Client: The target is an NlpC/P60 family protein from Paenibacillus.

Target sequence: MGTPYKFGSKSGNTKSFDCSSFTQYLFEQAGISIPRSSKEQSTFGTYVPRSELKPGDLVFFYSPVHHVALYIGNGKILHTYGEPGVTINDLNSGWWDEHYTTARRVIKQ

Starting minibinder: MNMYEMYKEIAKKEMKKNKKLAEILVSFVDESAKSKSFYDLGRIYRKFVREVKKNSKGEEAQGAYIILMNVAVEVAELKYPDQAKYSAEVFLNQ

Modelled complex:
């Protein structure tokens, strides 16, 4: 069956990201390549204890890991997962706190 | 356990307090596995984004959208690898 016209005709589309392609994009702006998937990113770089999080650290969620966000300081995470666009949440809220798994540092201070 | 079974178990575990939402996500995994083309997968994804929006809100909805997008991307990479490099942009802009 043929493709819908919507798929084939889009040009100049605004960039859209899943969680780990968003972090890839941000790190590419700093000249740093990181793996494609959140699972692979969760073992990349250096482990960071939660009490030592700094802006720029990657934080990972769920078991098994299937989500990643950027820590931006003051308990806040920056992330996306499709249609809602770029979103800021409180890492210490019930949901994100409950599902927190680990963190990695790619960029040294 | 294969990727489809893994995500169905994730959906049930993460949405255990909203059985309807868990069923929506499980159905999405099954329908995505049965997709006939990359573009068919995109239509299935957008259908289930609407179902999640109707049946959830707040951080629970964020969790559900995460599962939808991750499944869509992984199915695309598994079944349609030549097209998968456009995955998030095509799904979101269709």
């Amino acid at each position: 069956m043929g493709t819908p016209y919507k798929f084939g005709s889009k040009s100049g589309n605004t960039k859209s990201f899943d969680c780990s392609s968003f972090t890839q994009y941000l790190f590419e702006q700093a000249g740093i390549s990181i793996p494609r998937s959140s699972k692979e990113q969760s073992t990349f770089g250096t482990y960071v204890p939660r009490s030592e999080l700094k802006p720029g650290d990657l934080v990972f969620f769920y078991s098994p890991v299937h989500h990643v966000a950027l820590y931006i300081g003051n308990g806040k995470i920056l992330h996306t997962y499709g249609e809602p666009g770029v979103t800021i949440n409180d890492l210490n809220s019930g949901w994100w706190d409950e599902h927190y798994t680990t963190a990695r540092r790619v960029i040294k201070q | 356990m294969n990727m489809y079974e893994m995500y169905k178990e994730i959906a049930k575990k993460e949405m255990k307090k909203n059985k309807k939402l868990a069923e929506i996500l499980v159905s999405f995994v099954d329908e995505s596995a049965k997709s006939k083309s990359f573009y068919d997968l995109g239509r299935i994804y957008r259908k289930f984004v609407r179902e999640v929006k109707k049946n959830s809100k707040g951080e629970e909805a964020q969790g559900a959208y995460i599962i939808l997008m991750n499944v869509a991307v992984e199915v695309a990479e598994l079944k349609y690898p030549d097209q998968a490099k456009y995955s998030a942009e095509v799904f979101l802009n269709q």

Consultant: All structures and binding effects here are computed estimates that experiments would have to confirm.

Client: Is Y7W an upgrade over the starting binder?

Consultant: Yes, a large predicted upgrade, and it becomes the incumbent. In the binder's first helix, Y7 only grazes the target's H66, whereas W7 rests against it, probably because the broader ring reaches further. The pose also shifts: binder A88 meets target S16, while binder I10 leaves H66 and binder E77 loses its salt bridge to target R36.

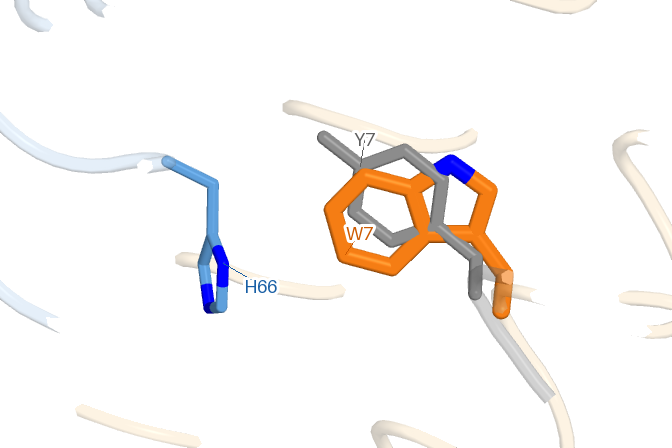
Y7W beside target H66, with the old side chain gray, the new one orange and target residues blue. In every panel, a dashed line is a polar contact in that particular model; a bond that most other predictions lack is treated as absent in the text.

Client: Would M15F, K57S and S87M together be a step backward?

Consultant: No, a predicted step forward, and all three are carried on. F15 in the first helix lies against the target's W95, which methionine hardly reached. M87 in the fifth helix finds the target's F17, while loop position 57 has no lasting contact either way. Binder V73 also meets F17, and the E77 salt bridge returns. Covering aromatic rings with nonpolar side chains plausibly helps, but no single mutation can be credited.

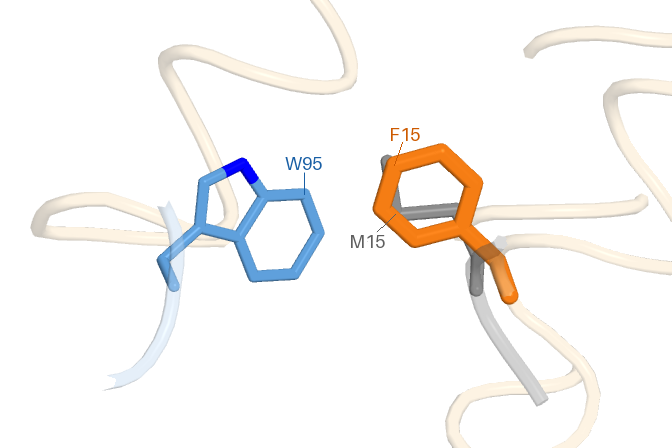
M15F with target W95.

Client: Would A88V hurt the binder's grip?

Consultant: Yes, predicted binding weakens sharply. In the fifth helix, alanine touches the target's T14 and F17; valine touches S16, F17 and D18. However, binder V73 loses both F17 and D18, and the E77 salt bridge breaks. The extra bulk may prop the neighboring helix away from the target.

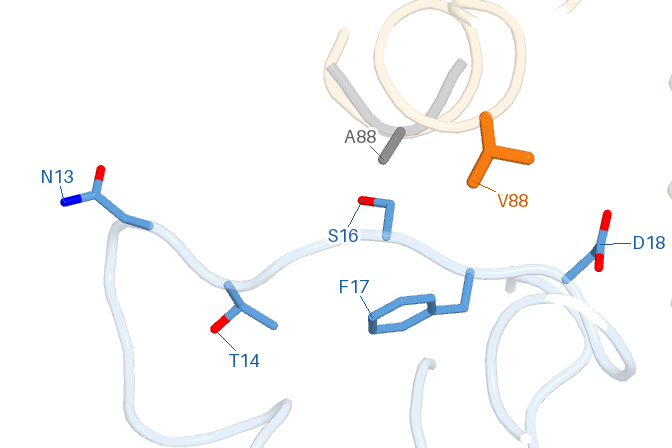
A88V with target T14, S16, F17 and D18.

Client: How does V73I compare with the incumbent in affinity?

Consultant: It falls far short in the prediction. V73, in the fourth helix, sits against the target's F17 and D18, but isoleucine keeps only D18. Binder M87 also loses F17, and E77 loses target R36, despite new binder contacts with target S16. The site seems too snug for another carbon.

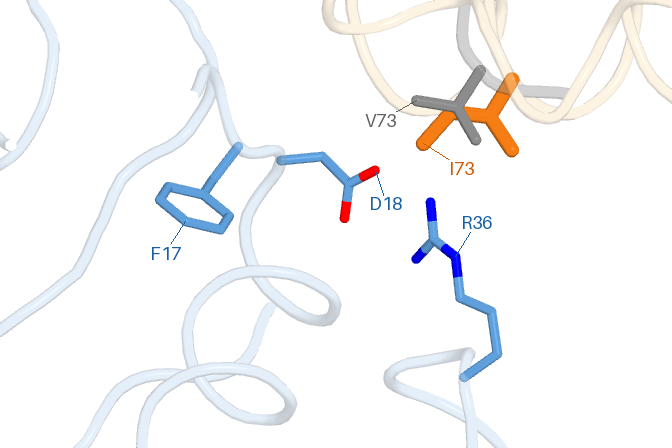
V73I with target F17, D18 and R36.

Client: Is Y65R an upgrade?

Consultant: Yes, it's a predicted upgrade and the new incumbent. Tyrosine in the fourth helix leans on the target's Y81. Arginine preserves that contact, adds a salt bridge to target E83 and hydrogen bonds to the backbone of target G82. Its long stem and positive tip appear to suit an aromatic ring beside an acid. Binder Y45 also settles onto F17 and G82.

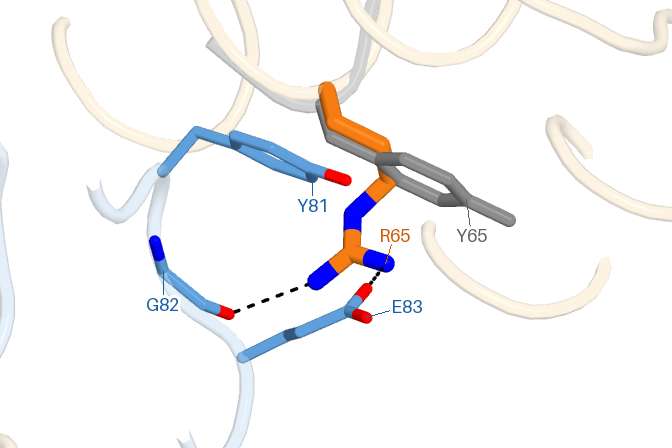
Y65R with target Y81, G82 and E83.

Client: Would M69K be a step backward?

Consultant: Yes, modelled binding worsens greatly. From the fourth helix, methionine nestles among the target's D18, C19, Y81 and G82, while lysine retains only D18 and G82. No salt bridge to D18 appears, so the likely problem is a charge placed where nonpolar packing is needed.

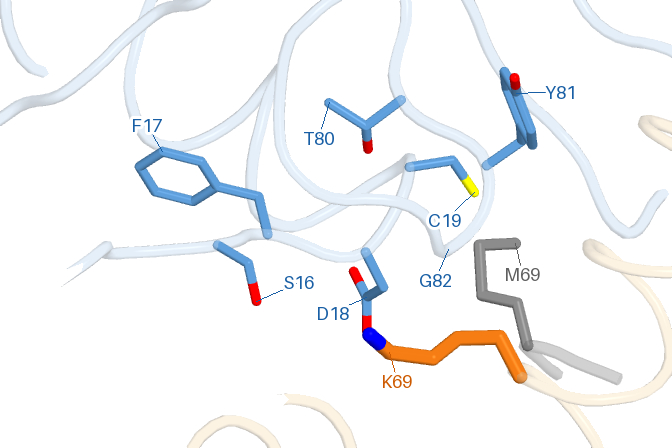
M69K with target D18, C19, Y81 and G82.

Client: Would F91Y hurt the grip?

Consultant: Yes, it is expected to weaken binding considerably. F91 in the fifth helix contacts the target's F17. Tyrosine adds target T14 and S16, including a hydrogen bond to the S16 backbone, but the pose shifts and binder Y45 loses F17 and G82. Accommodating the hydroxyl may cost more than its bond repays.

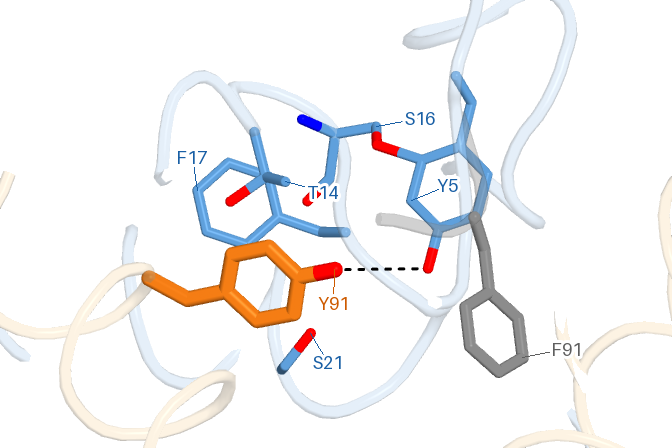
F91Y with target T14, S16 and F17, the old binder laid onto the new pose.

Client: How does M87L compare with the incumbent?

Consultant: It matches closely in predicted affinity, so M87 stays. Both side chains lie against the target's F17, suggesting that leucine supplies a similar nonpolar surface and the sulfur is dispensable.

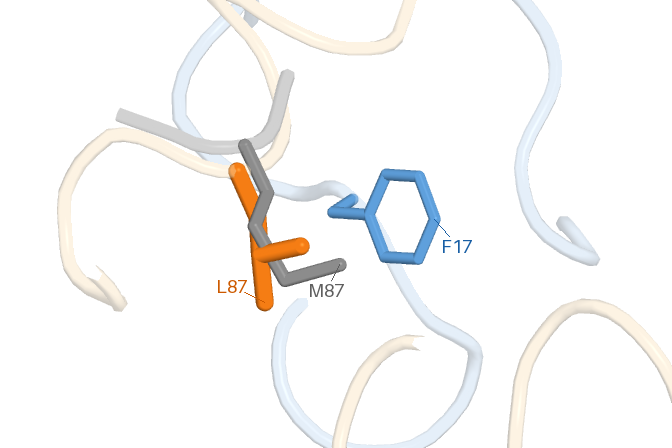
M87L with target F17.

Client: Is E89M an upgrade?

Consultant: No, it's a large predicted downgrade. Neither side chain at this fifth-helix position holds a steady contact with the target. Binder Y45 slips off target G82, but the contacts don't really explain a loss this size.

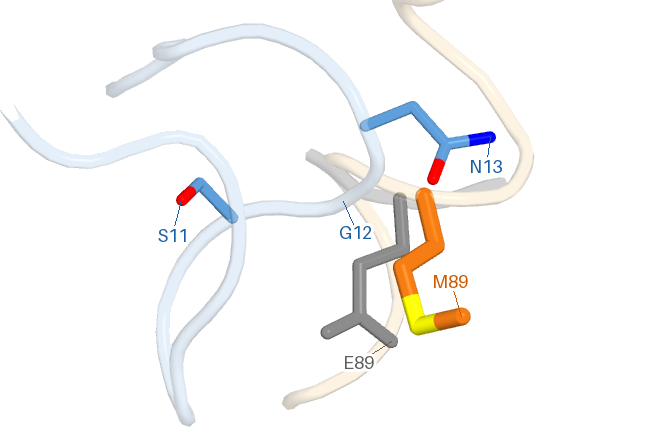
E89M with target S11, G12 and N13.

Client: Would I66A, V73L and A88I together be a step backward?

Consultant: Yes, a long way back in the prediction, with no reliable pose to inspect. Alanine shortens the binder's I66, which touched target Y62, H67, Y81 and W96. The other mutations add bulk beside target F17, where enlarging either position already fared badly. A cavity and crowding are both plausible, but can't be separated.

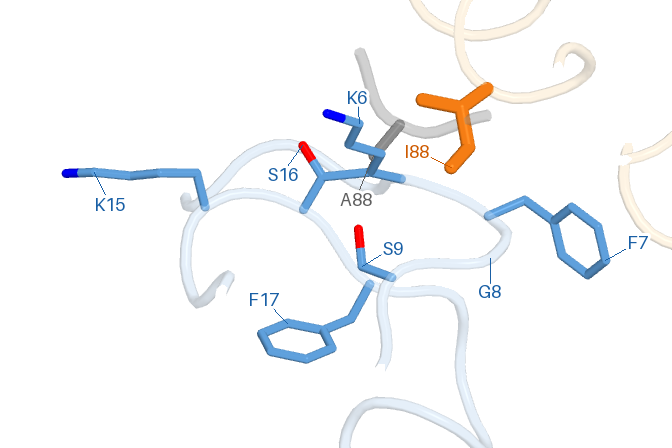
A88I with target K15, S16 and F17.

Client: Would A88S hurt the grip?

Consultant: No, predicted binding holds steady, and the incumbent keeps alanine. Serine trades packing against the target's K15 and F17 for a hydrogen bond to the F17 backbone. Set beside valine's result, this suggests that small size matters more here than polarity.

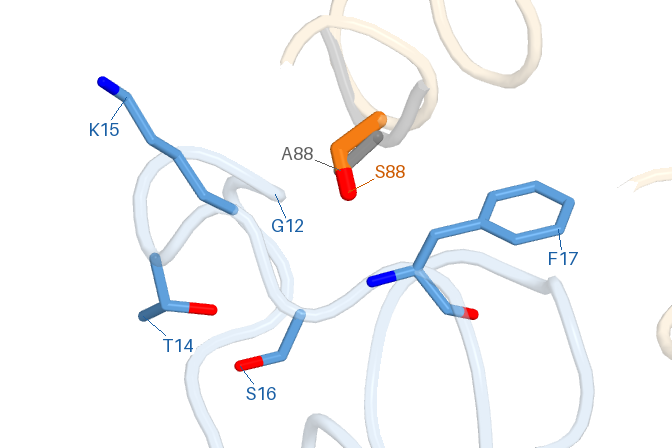
A88S with target K15 and F17.

Client: How does M87I compare in affinity?

Consultant: It is predicted to fall well short of the incumbent. Isoleucine loses methionine's contact with the target's F17, and binder Y45 loses F17 and G82. Since leucine is tolerated, shape is the likely issue: isoleucine branches next to the backbone and may not reach the ring.

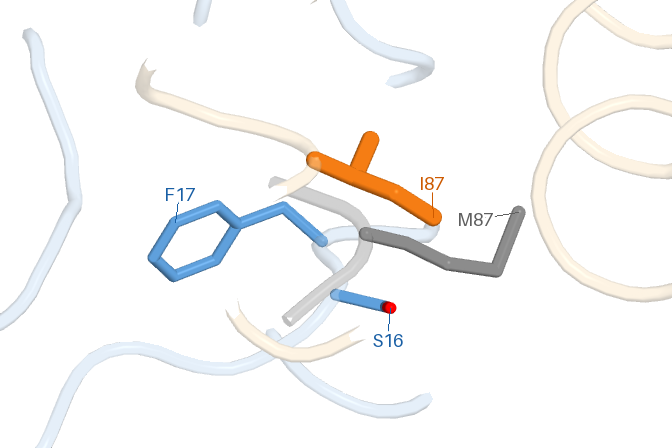
M87I with target S16 and F17.

Client: Is the combination of E14Q, F15H and E59Y an upgrade?

Consultant: No, it's a severe predicted downgrade, and no dependable pose emerges. In the incumbent, E14 hydrogen bonds to the target's H66, F15 covers target W95, and E59 hydrogen bonds to target S93 and the W95 backbone. The variant removes both carboxylates and makes the ring at 15 more polar, so any of these could be responsible.

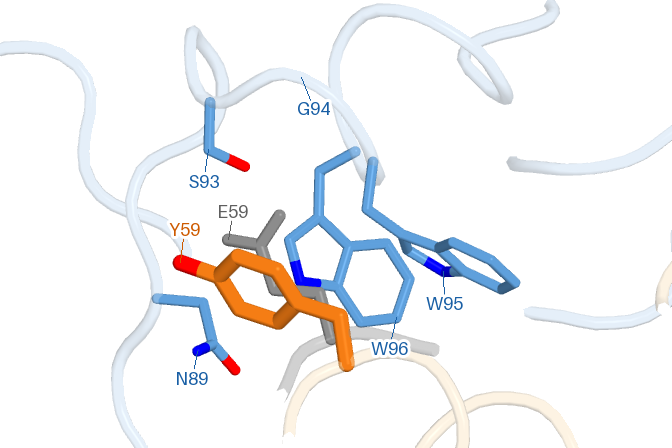
E59Y with target S93, W95 and W96.

Client: Would E14Y be a step backward?

Consultant: Yes, computed binding worsens markedly. Glutamate in the first helix touches the target's Y62 and hydrogen bonds to H66. Tyrosine contacts target Y62, H66 and H99, but hydrogen bonds to the target's S63 backbone instead. Binder Y45 again loses F17 and G82. The ring may sacrifice a useful polar bond while unsettling the wider fit.

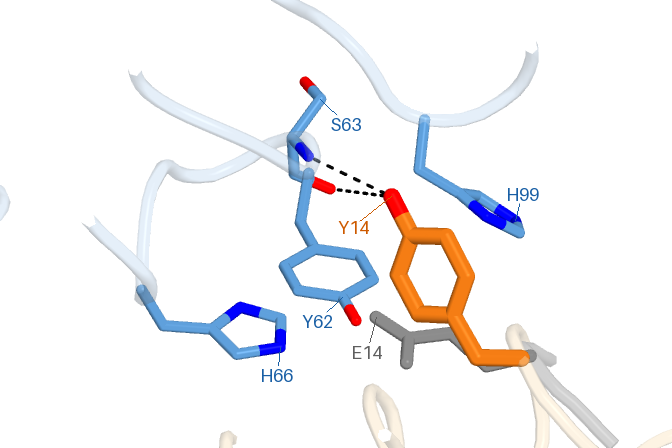
E14Y with target Y62, S63, H66 and H99.

Client: Would I66V hurt the grip?

Consultant: No, binding should hold steady in the model, so I66 stays. Isoleucine in the fourth helix reaches the target's Y62, H67, Y81 and W96, while valine reaches only H67. Binder E59 also switches its hydrogen bond from target S93 to N89. A slightly smaller nonpolar residue seems acceptable, though the contacts don't show why it costs so little.

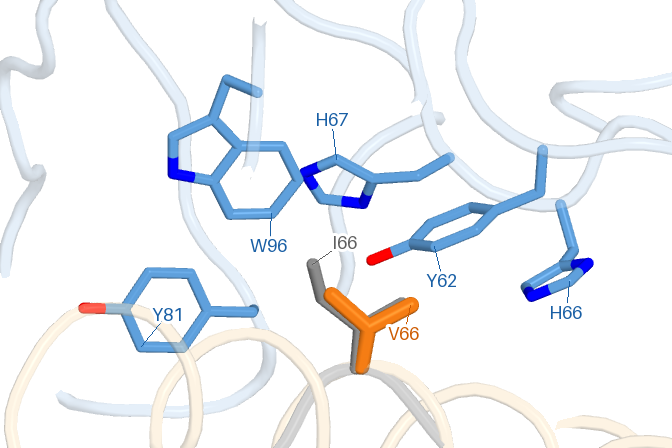
I66V with target Y62, H67, Y81 and W96.

Client: How does Y45W compare with the incumbent?

Consultant: Predicted affinity is about equal, and Y45 remains. From the third helix, both rings cover the target's F17 and G82, but tryptophan lacks tyrosine's hydrogen bond to the G82 backbone. Aromatic coverage may matter more than that bond.

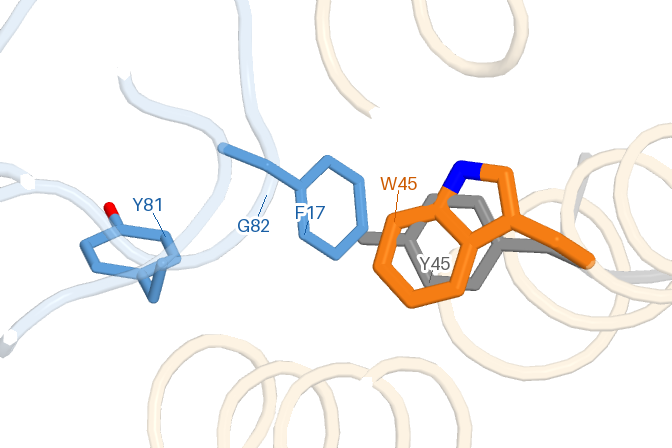
Y45W with target F17 and G82.

Client: Is E60I an upgrade?

Consultant: No, it's a predicted sideways move and isn't kept. Glutamate and isoleucine both rest on the target's W95 from the fourth helix, so this contact apparently neither needs the charge nor benefits from losing it.

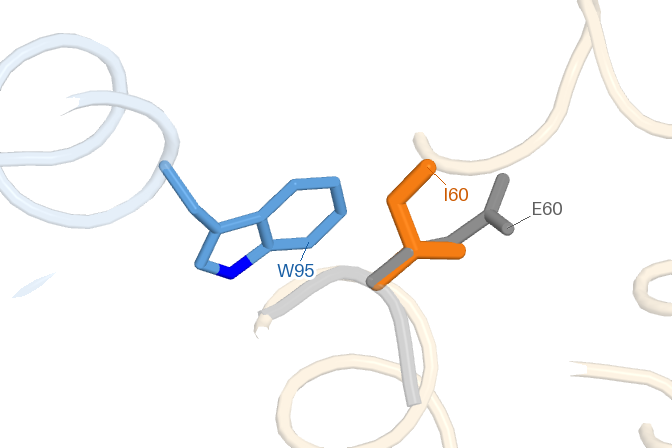
E60I with target W95.

Client: Would R65Y, N70H and E89Y together be a step backward?

Consultant: Yes, predicted binding drops steeply. Y65 touches the target's Y81 and P84 but gives up arginine's salt bridge to E83 and hydrogen bond to G82. H70 keeps asparagine's bond to the target's H66 backbone and adds packing, while Y89 merely brushes target T14. Undoing the earlier arginine gain probably contributes, although the other mutations may too.

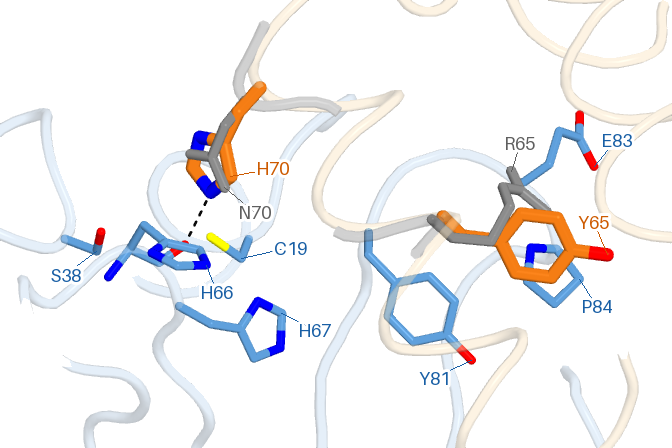
R65Y and N70H with target H66, Y81, E83 and P84.

Client: Would I66K hurt the grip?

Consultant: Yes, it is predicted to weaken binding drastically, leaving no trustworthy pose. Isoleucine sits among the rings of the target's Y62, H67, Y81 and W96. Given that valine is tolerated, the likely cost is burying a long, charged side chain there.

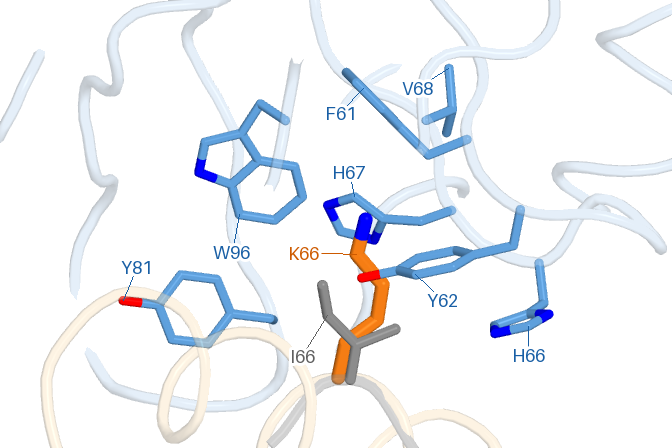
I66K with target Y62, H67, Y81 and W96, the variant laid onto the earlier design's pose.

Client: Which design comes out best overall?

Consultant: The one carrying Y7W, M15F, K57S, S87M and Y65R. It is predicted to bind far better than the start, with a confidently modelled interface.

Final sequence: MNMYEMWKEIAKKEFKKNKKLAEILVSFVDESAKSKSFYDLGRIYRKFVREVKKNSSGEEAQGARIILMNVAVEVAELKYPDQAKYMAEVFLNQ

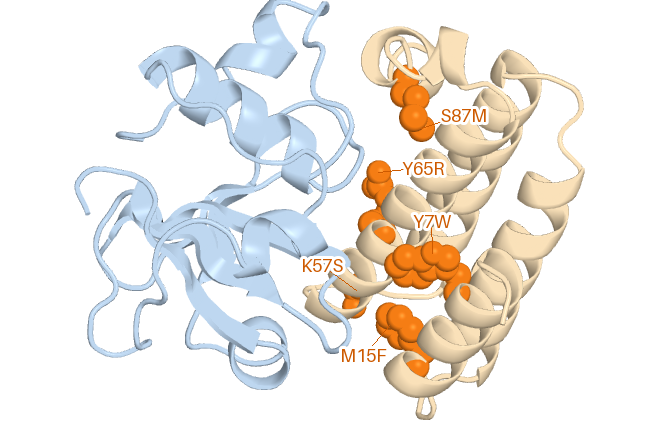
The final complex, with the target pale blue, the binder pale orange and side chains that differ from the start as orange spheres.

Client: What does this target want from a binder?

Consultant: The predictions favor a close-fitting fourth helix at the center. That means a nonpolar isoleucine or valine at 66, methionine at 69, valine at 73, and arginine at 65 to pair with the target's E83. Binder E59, Q62, N70 and E77 supply polar contacts, though none is varied alone. In the first helix, the predictions favor tryptophan at 7 and glutamate at 14 against target H66, with F15 on target W95 supported only as part of a combination. Around the target's F17, they favor tyrosine or tryptophan at 45, methionine or leucine at 87, alanine or serine at 88, and phenylalanine at 91.

They argue against lysine at 66 or 69, extra bulk at 73 or 88, isoleucine at 87, tyrosine at 14 or 91, and methionine at 89. Several of these make new local contacts while loosening others, so a mutation is best judged by what the whole interface retains.